# Substitutions in a nanobody designed against a DUF1364 domain-containing protein

The target was a DUF1364 domain-containing protein: MKIVSKKLRDSARDEECTLQIVGVCNFNWQTTILAHLPDESNGMSTKSDDISACYACHACHDAIDRRNNDALMTGEEREWYMRRAMVRTWRRLIEKGIVNIKGIK

The starting binder was a 118-residue nanobody: EVQLVESGGGLVQPGGSLRLSCTASGMITNILGMGWYRQAPGNQRELAATIYSNGNTKYADSVKGRFTISRDKNTVYLQMNSLKPEDTAVYYCHLELMISEVDGSAYWGQGTQVTVSS

A model of the two together, with the target as the first chain:
Amino acid sequence: MKIVSKKLRDSARDEECTLQIVGVCNFNWQTTILAHLPDESNGMSTKSDDISACYACHACHDAIDRRNNDALMTGEEREWYMRRAMVRTWRRLIEKGIVNIKGIK
Amino acid sequence: EVQLVESGGGLVQPGGSLRLSCTASGMITNILGMGWYRQAPGNQRELAATIYSNGNTKYADSVKGRFTISRDKNTVYLQMNSLKPEDTAVYYCHLELMISEVDGSAYWGQGTQVTVSS
Repeated sequence: MKIVSKKLRDSARDEECTLQIVGVCNFNWQTTILAHLPDESNGMSTKSDDISACYACHACHDAIDRRNNDALMTGEEREWYMRRAMVRTWRRLIEKGIVNIKGIK
Repeated sequence: EVQLVESGGGLVQPGGSLRLSCTASGMITNILGMGWYRQAPGNQRELAATIYSNGNTKYADSVKGRFTISRDKNTVYLQMNSLKPEDTAVYYCHLELMISEVDGSAYWGQGTQVTVSS
């Protein structure tokens, strides 16, 4: 079951970019969207599961989405950025009360 | 604890040159990239130049051809030539480490002032 939520997508407005790719991030939170992350088999644009996503500024979103970007990051580094961004986004969703996990303080 | 110490700023006439340096000290492992951001009064911080662990570089369009970034171990340098008044800003050294934690991978220097004035 894929998760699609307008509330999740709208939650990205003015949020800090969680990718913050070195030398790429524009630090303009006005462009932040809920960006879907690619998996090993497909590009990010072919997935619509809103829990497989991160808050990303326009510049970082463009950079992470490119298949051969190349001189700026290795595949391992790209996976590291995406994993870090997802955890940061989930923490922020919990802080904002959009996601509630029972039993945490 | 990782610390960044910047130097080399100052006052220079248009067309002049400056060389910034930044040394990272502490436990430095798995450097992803080092570079320089700048911020003029009333403006947002912006990239000037970045050098990646593989030696590749990236420059803002506004400084291409005038600025050269280089790295020797834990020290990064920014050679700034043909300086213009619009290059006036505080320049911040930036370091990113590839670590397993989701926080505490980015470090910033205290900033060094560069003023280009006739």

The site combined a helical surface of the target (E76, E77, W80, Y81, R83, R84, V87, R88) with loops bearing V22, G23, F27 and L72. Initially, the binder's CDR1 and CDR3 covered the helical surface, while CDR2 and the framework met the loops. Numbering is sequential along each chain and follows no antibody scheme. Nothing was measured; all structures and binding outcomes were computed. Each mutant was made from, and compared with, the best design so far, called the incumbent.

(1) L32D with D103G gave a far poorer predicted binder. Binder L32 in CDR1 had rested against target E77, W80 and Y81, and D103 in CDR3 had formed a salt bridge with target R91. The mutant could not be placed reliably. A carboxylate beside aromatic rings and another acid was plausibly unfavorable, although losing the bridge may also have mattered.

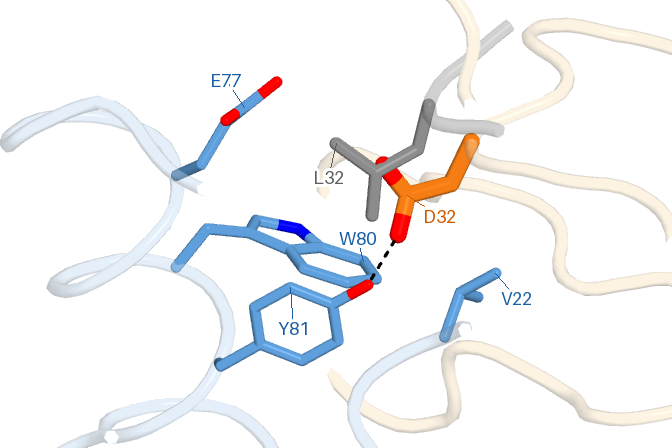
Binder L32D is shown with target V22, E77, W80 and Y81, with the old side chain gray, the new one orange and target residues blue. In every panel, a dashed line is a polar contact in that particular model; a bond that most other predictions lack is treated as absent in the text.

(2) The L32M, K58A, M98P mutant was a much poorer predicted binder, with no dependable pose. Besides altering the CDR1 leucine, it removed the hydrogen bond from binder K58 to the target G23 backbone and the methionine that had lain across target E76, E77 and W80. Proline may also have distorted CDR3.

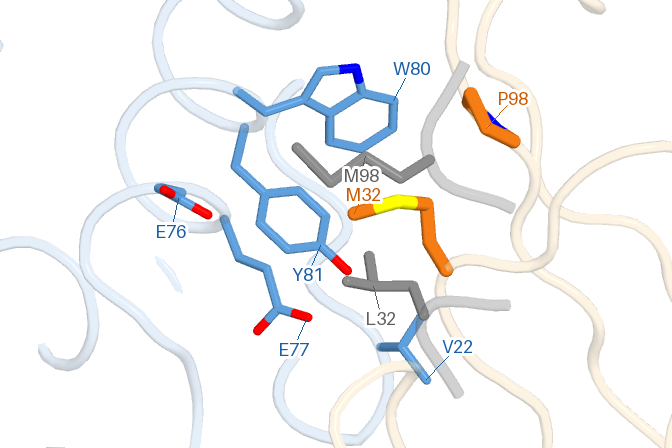
Binder L32M and M98P are shown with target V22, E76, E77, W80 and Y81.

(3) Combining K58Q, M98Y and V102Q produced a far poorer predicted binder. Binder V102 had lain against target R84 and V87, where glutamine offered a more polar side chain, and the residues meeting target G23 and W80 changed simultaneously. The resulting pose was too uncertain to suggest which substitution was responsible.

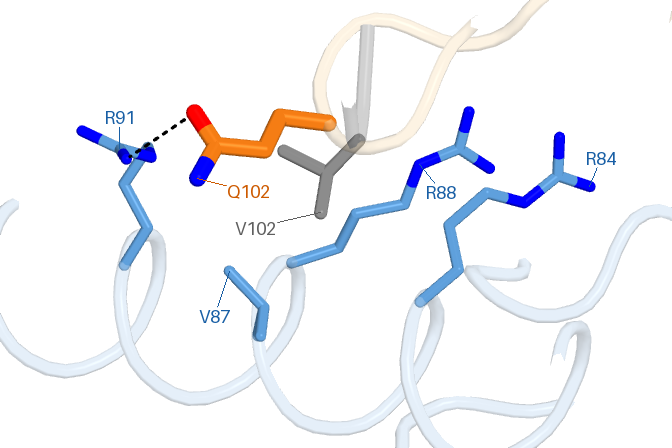
Binder V102Q is shown with target R84, V87, R88 and R91.

(4) Y52L with M98R gave a better predicted binder, which became the incumbent. In CDR2, leucine kept the tyrosine's packing against target V22 and L72 but gave up its hydrogen bond to the V22 backbone. In CDR3, R98 retained contact with target W80 and formed a salt bridge with E76, despite lying near the like charge of R83. Elsewhere, binder Y37 gained a hydrogen bond to the target C25 backbone, binder R45 left target F27, and binder I99 and V102 lost backbone hydrogen bonds. The new salt bridge plausibly outweighed the losses, though neither substitution was tested alone.

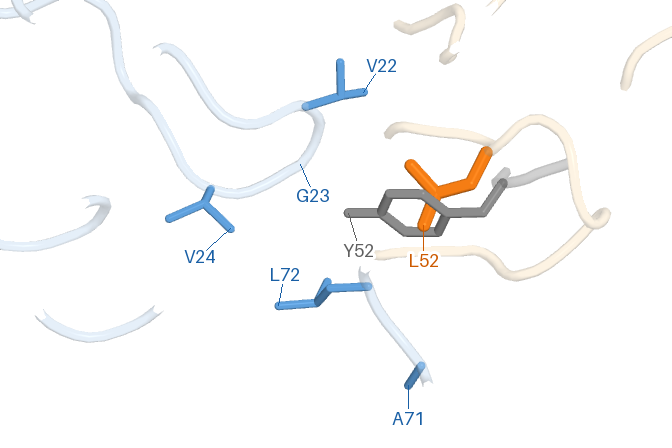
Binder Y52L is shown with target V22, G23, A71 and L72.

(5) R98Q and V102W yielded a poorer predicted binder. Binder Q98 still touched target W80 but, being neutral, could not form the salt bridge with E76. Binder W102 leaned on target R83, whereas valine had only grazed W80, R84 and V87. That packing apparently did not compensate.

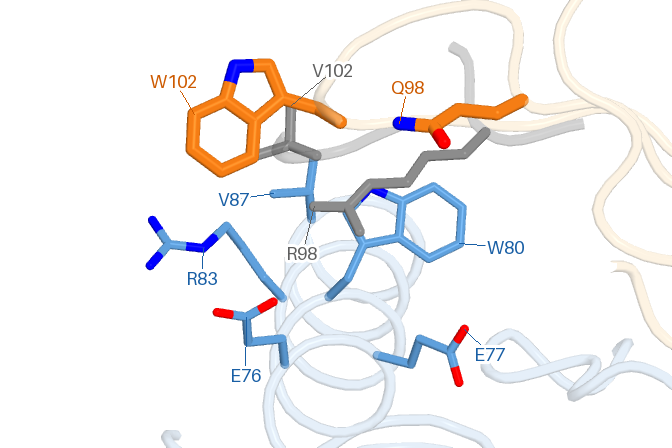
Binder R98Q and V102W are shown with target E76, W80, R83 and V87.

(6) With T50G, L52M and K58R, the nanobody was a poorer predicted binder. Binder M52 preserved the contacts with target V22 and L72. However, G50 lost most of the threonine's contact with target G23, and R58 exchanged the hydrogen bond to G23 for packing against L72. These changes did not single out a cause, though the flexible methionine may have cost more to order than leucine.

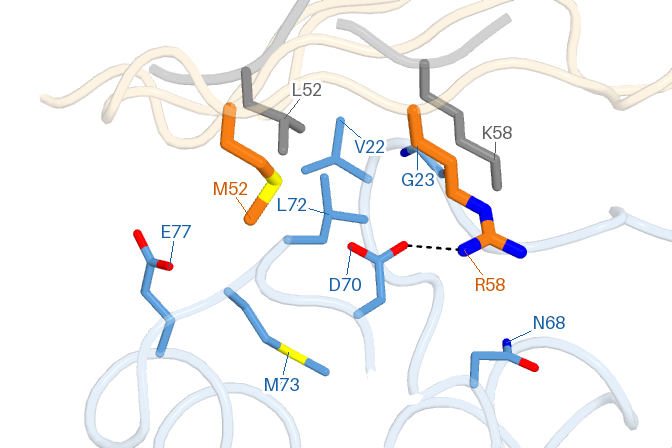
Binder L52M and K58R are shown with target V22, G23 and L72.

(7) L32F, N54Y and E96R made a much poorer predicted binder that could not be positioned with confidence. Binder E96 had touched target V22 and paired with R84, so arginine there probably introduced repulsion. Crowding was also possible where binder L32 had met target W80 and Y81. Binder N54 had only brushed target D70 and A71.

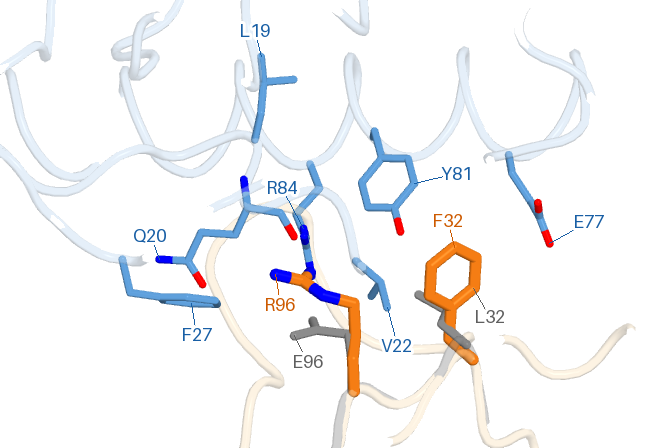
Binder E96R and L32F, laid onto the earlier design's pose, are shown with target V22, E77, Y81 and R84.

(8) The G33Y, H94L, E101A mutant was a far poorer predicted binder and lacked a reliable pose. Alanine removed the salt bridge from binder E101 to target R83, and leucine replaced a histidine that had contacted target F27. Binder G33 had sat close to target V22, where a tyrosine ring may not have fitted.

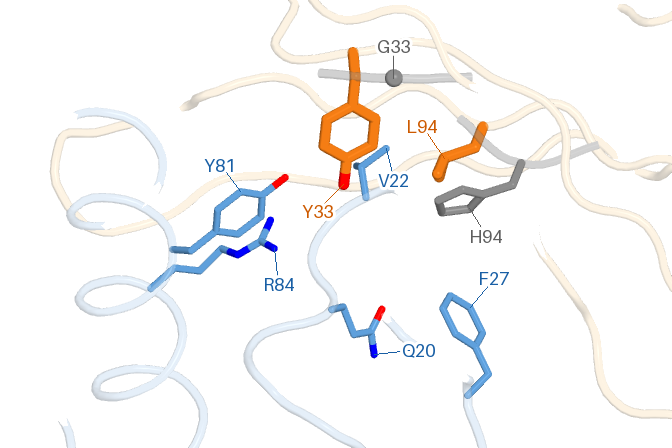
Binder G33Y and H94L are shown with target V22, F27 and Y81.

(9) S53E plus R98T resulted in a poorer predicted binder. Binder S53 had skimmed target E77, while E53 found no stable partner, perhaps because the acids repelled each other. Like glutamine earlier, T98 kept contact with target W80 without pairing with E76, again suggesting that the positive charge was useful.

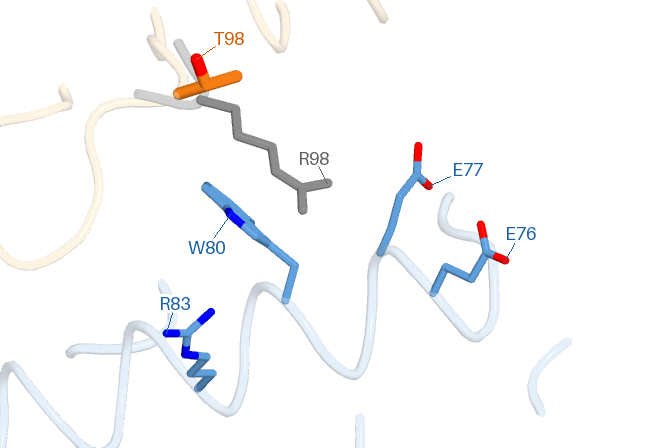
Binder R98T is shown with target E76, E77, W80 and R83.

(10) L52Y, E96L and V102T gave a comparable predicted binder, and the incumbent was retained. Binder Y52 restored the hydrogen bond to the target V22 backbone, and T102 settled against target V87. Binder L96 lost the salt bridge with target R84 but contacted Y81 as well as V22. The bridge therefore appeared replaceable, although opposing effects could have cancelled.

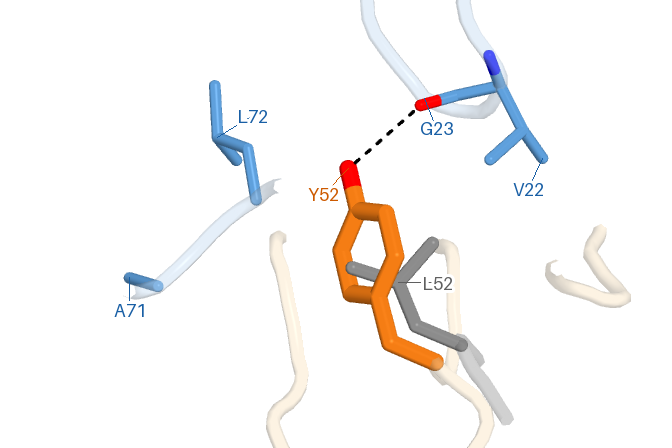
Binder L52Y is shown with target V22, G23, A71 and L72.

(11) Introducing N54Y, E96D and G104L left a much poorer predicted binder. Binder D96 stayed against target V22 but no longer paired with R84, presumably being too short. L104 lost the backbone hydrogen bond that glycine had made to target R88, and Y54 made only slight contact with target E77. An unpaired acid and a less pliable CDR3 backbone were both plausible costs.

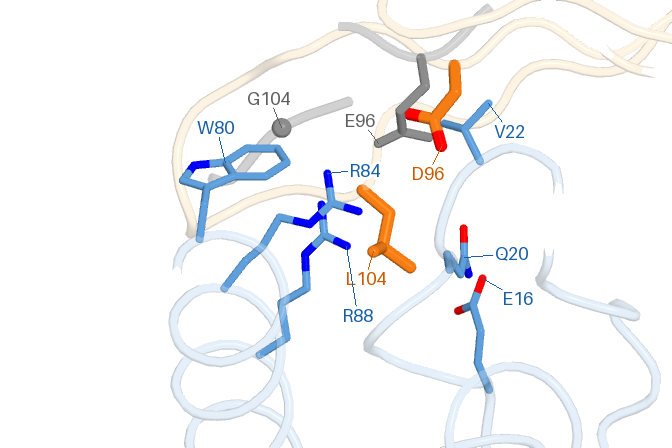
Binder E96D and G104L are shown with target V22, W80, R84 and R88.

(12) E96L with R98P was a far poorer predicted binder, with no trustworthy pose. Because E96L had been tolerated in mutant 10, proline was the likelier cause. It removed the side chain that engaged target E76 and W80 and would have constrained the CDR3 backbone.

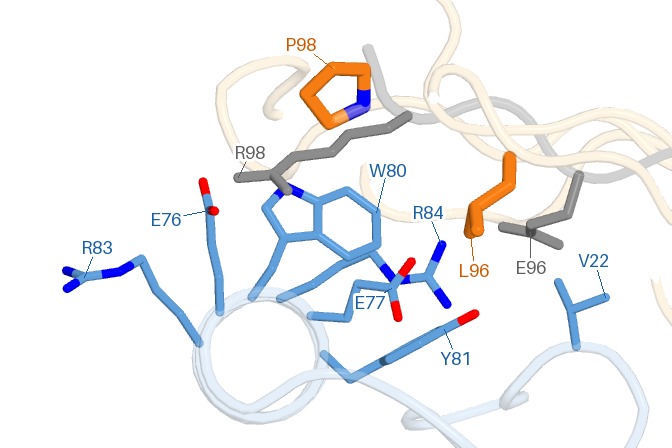
Binder E96L and R98P are shown with target V22, E76, W80, Y81 and R84.

(13) G33A, K58L and E96L together produced a better predicted binder, and all were carried forward in the new incumbent. Binder A33 made fuller contact with target V22, L58 traded the hydrogen bond to target G23 for packing against L72, and L96 met target V22 and Y81 without the R84 salt bridge. Binder S53 gained a hydrogen bond to target E77, binder Y37 switched its hydrogen bond from the backbone of target C25 to that of G23, and binder T50 lost its packing against G23. Broader nonpolar coverage probably explained the gain, which could not be assigned to any one substitution.

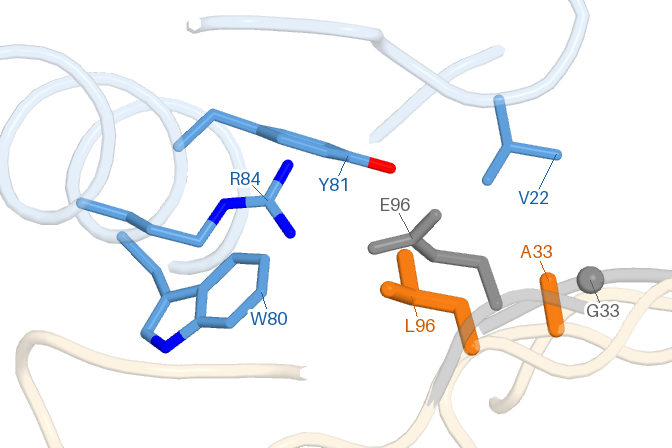
Binder E96L and G33A are shown with target V22, W80, Y81 and R84.

(14) L96I and E101D gave a much poorer predicted binder. Binder I96 kept target V22 but lost Y81, while D101 kept its backbone hydrogen bond to target R83 but lost the salt bridge. Both substitutions preserved chemical class, so side-chain shape and reach appeared to matter.

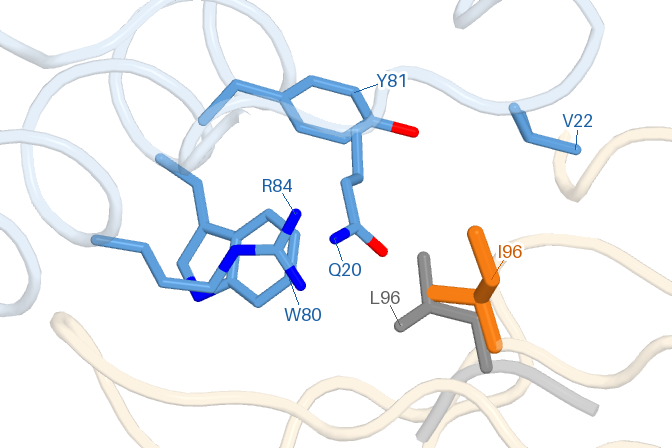
Binder L96I is shown with target V22, W80, Y81 and R84.

(15) The N54K, D103E mutant was neither a better nor a poorer predicted binder and was not kept. Binder K54 reached target T74, whereas asparagine had lacked a consistent partner, and E103 made only glancing contacts, as aspartate had. Both positions seemed peripheral in this incumbent.

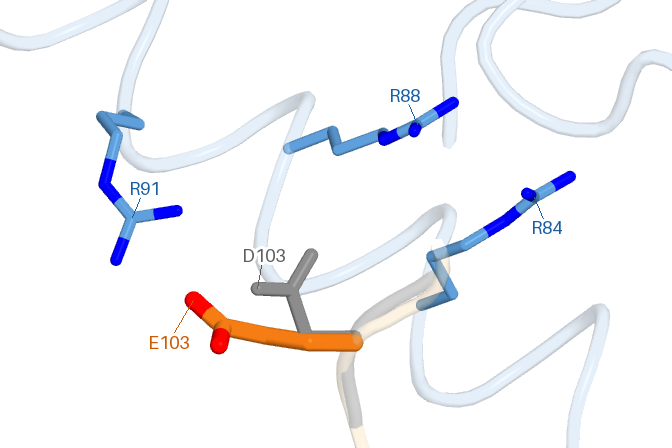
Binder D103E is shown with target R84, R88 and R91.

(16) L58Y, R98H and S100L led to a far poorer predicted binder with a shifted pose. Binder Y58 still met target L72, but H98 touched target W80 without pairing with E76, and L100 lost the backbone hydrogen bond to W80. Binder L52 also parted from target L72, and binder S53 lost its hydrogen bond to target E77. A new hydrogen bond from binder S105 to target R84 apparently did not offset this wider disruption.

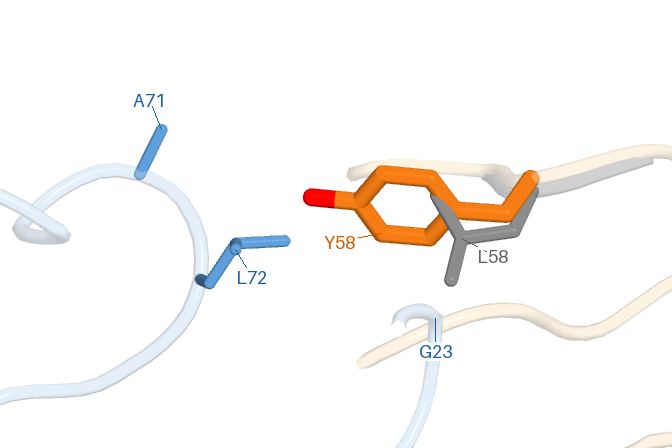
Binder L58Y is shown with target G23, A71 and L72, with the old binder laid onto the new pose.

The best design overall was mutant 13, which carried G33A, Y52L, K58L, E96L and M98R. It was a better predicted binder than the starting nanobody, and its interface was modelled with moderate confidence.

Its sequence was: EVQLVESGGGLVQPGGSLRLSCTASGMITNILAMGWYRQAPGNQRELAATILSNGNTLYADSVKGRFTISRDKNTVYLQMNSLKPEDTAVYYCHLLLRISEVDGSAYWGQGTQVTVSS

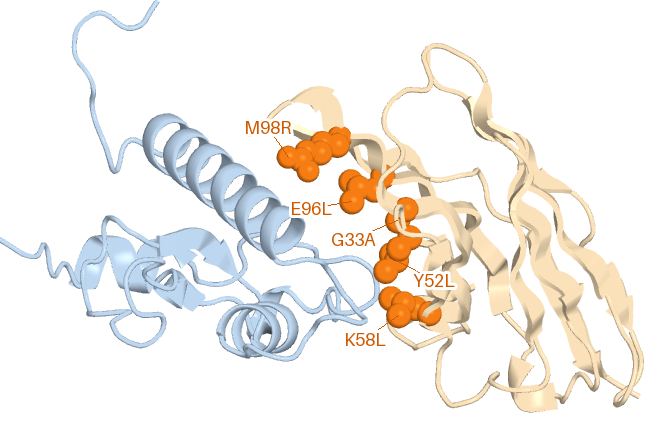
The final complex is shown with the target pale blue, the binder pale orange and the side chains that differ from the start as orange spheres.

Against this target, the predictions favored aliphatic side chains over target V22, L72 and Y81: alanine at binder position 33 and leucines at 52, 58 and 96. Along the helical surface they favored long charged side chains, with binder R98 pairing with target E76 while resting on W80, and binder E101 pairing with target R83. Supporting packing came from binder L32 against target E77 and W80, V102 against target R83 and V87, and framework Y37 and W108 against target F27. Binder S53 and the backbone at S100 and G104 supplied hydrogen bonds.

The predictions disfavored mutants that replaced binder R98, L32 or G104, shortened E101, put a bulky ring at 33, or placed arginine, aspartate or isoleucine at 96. Because every mutant combined substitutions, these preferences for individual positions remained inferences.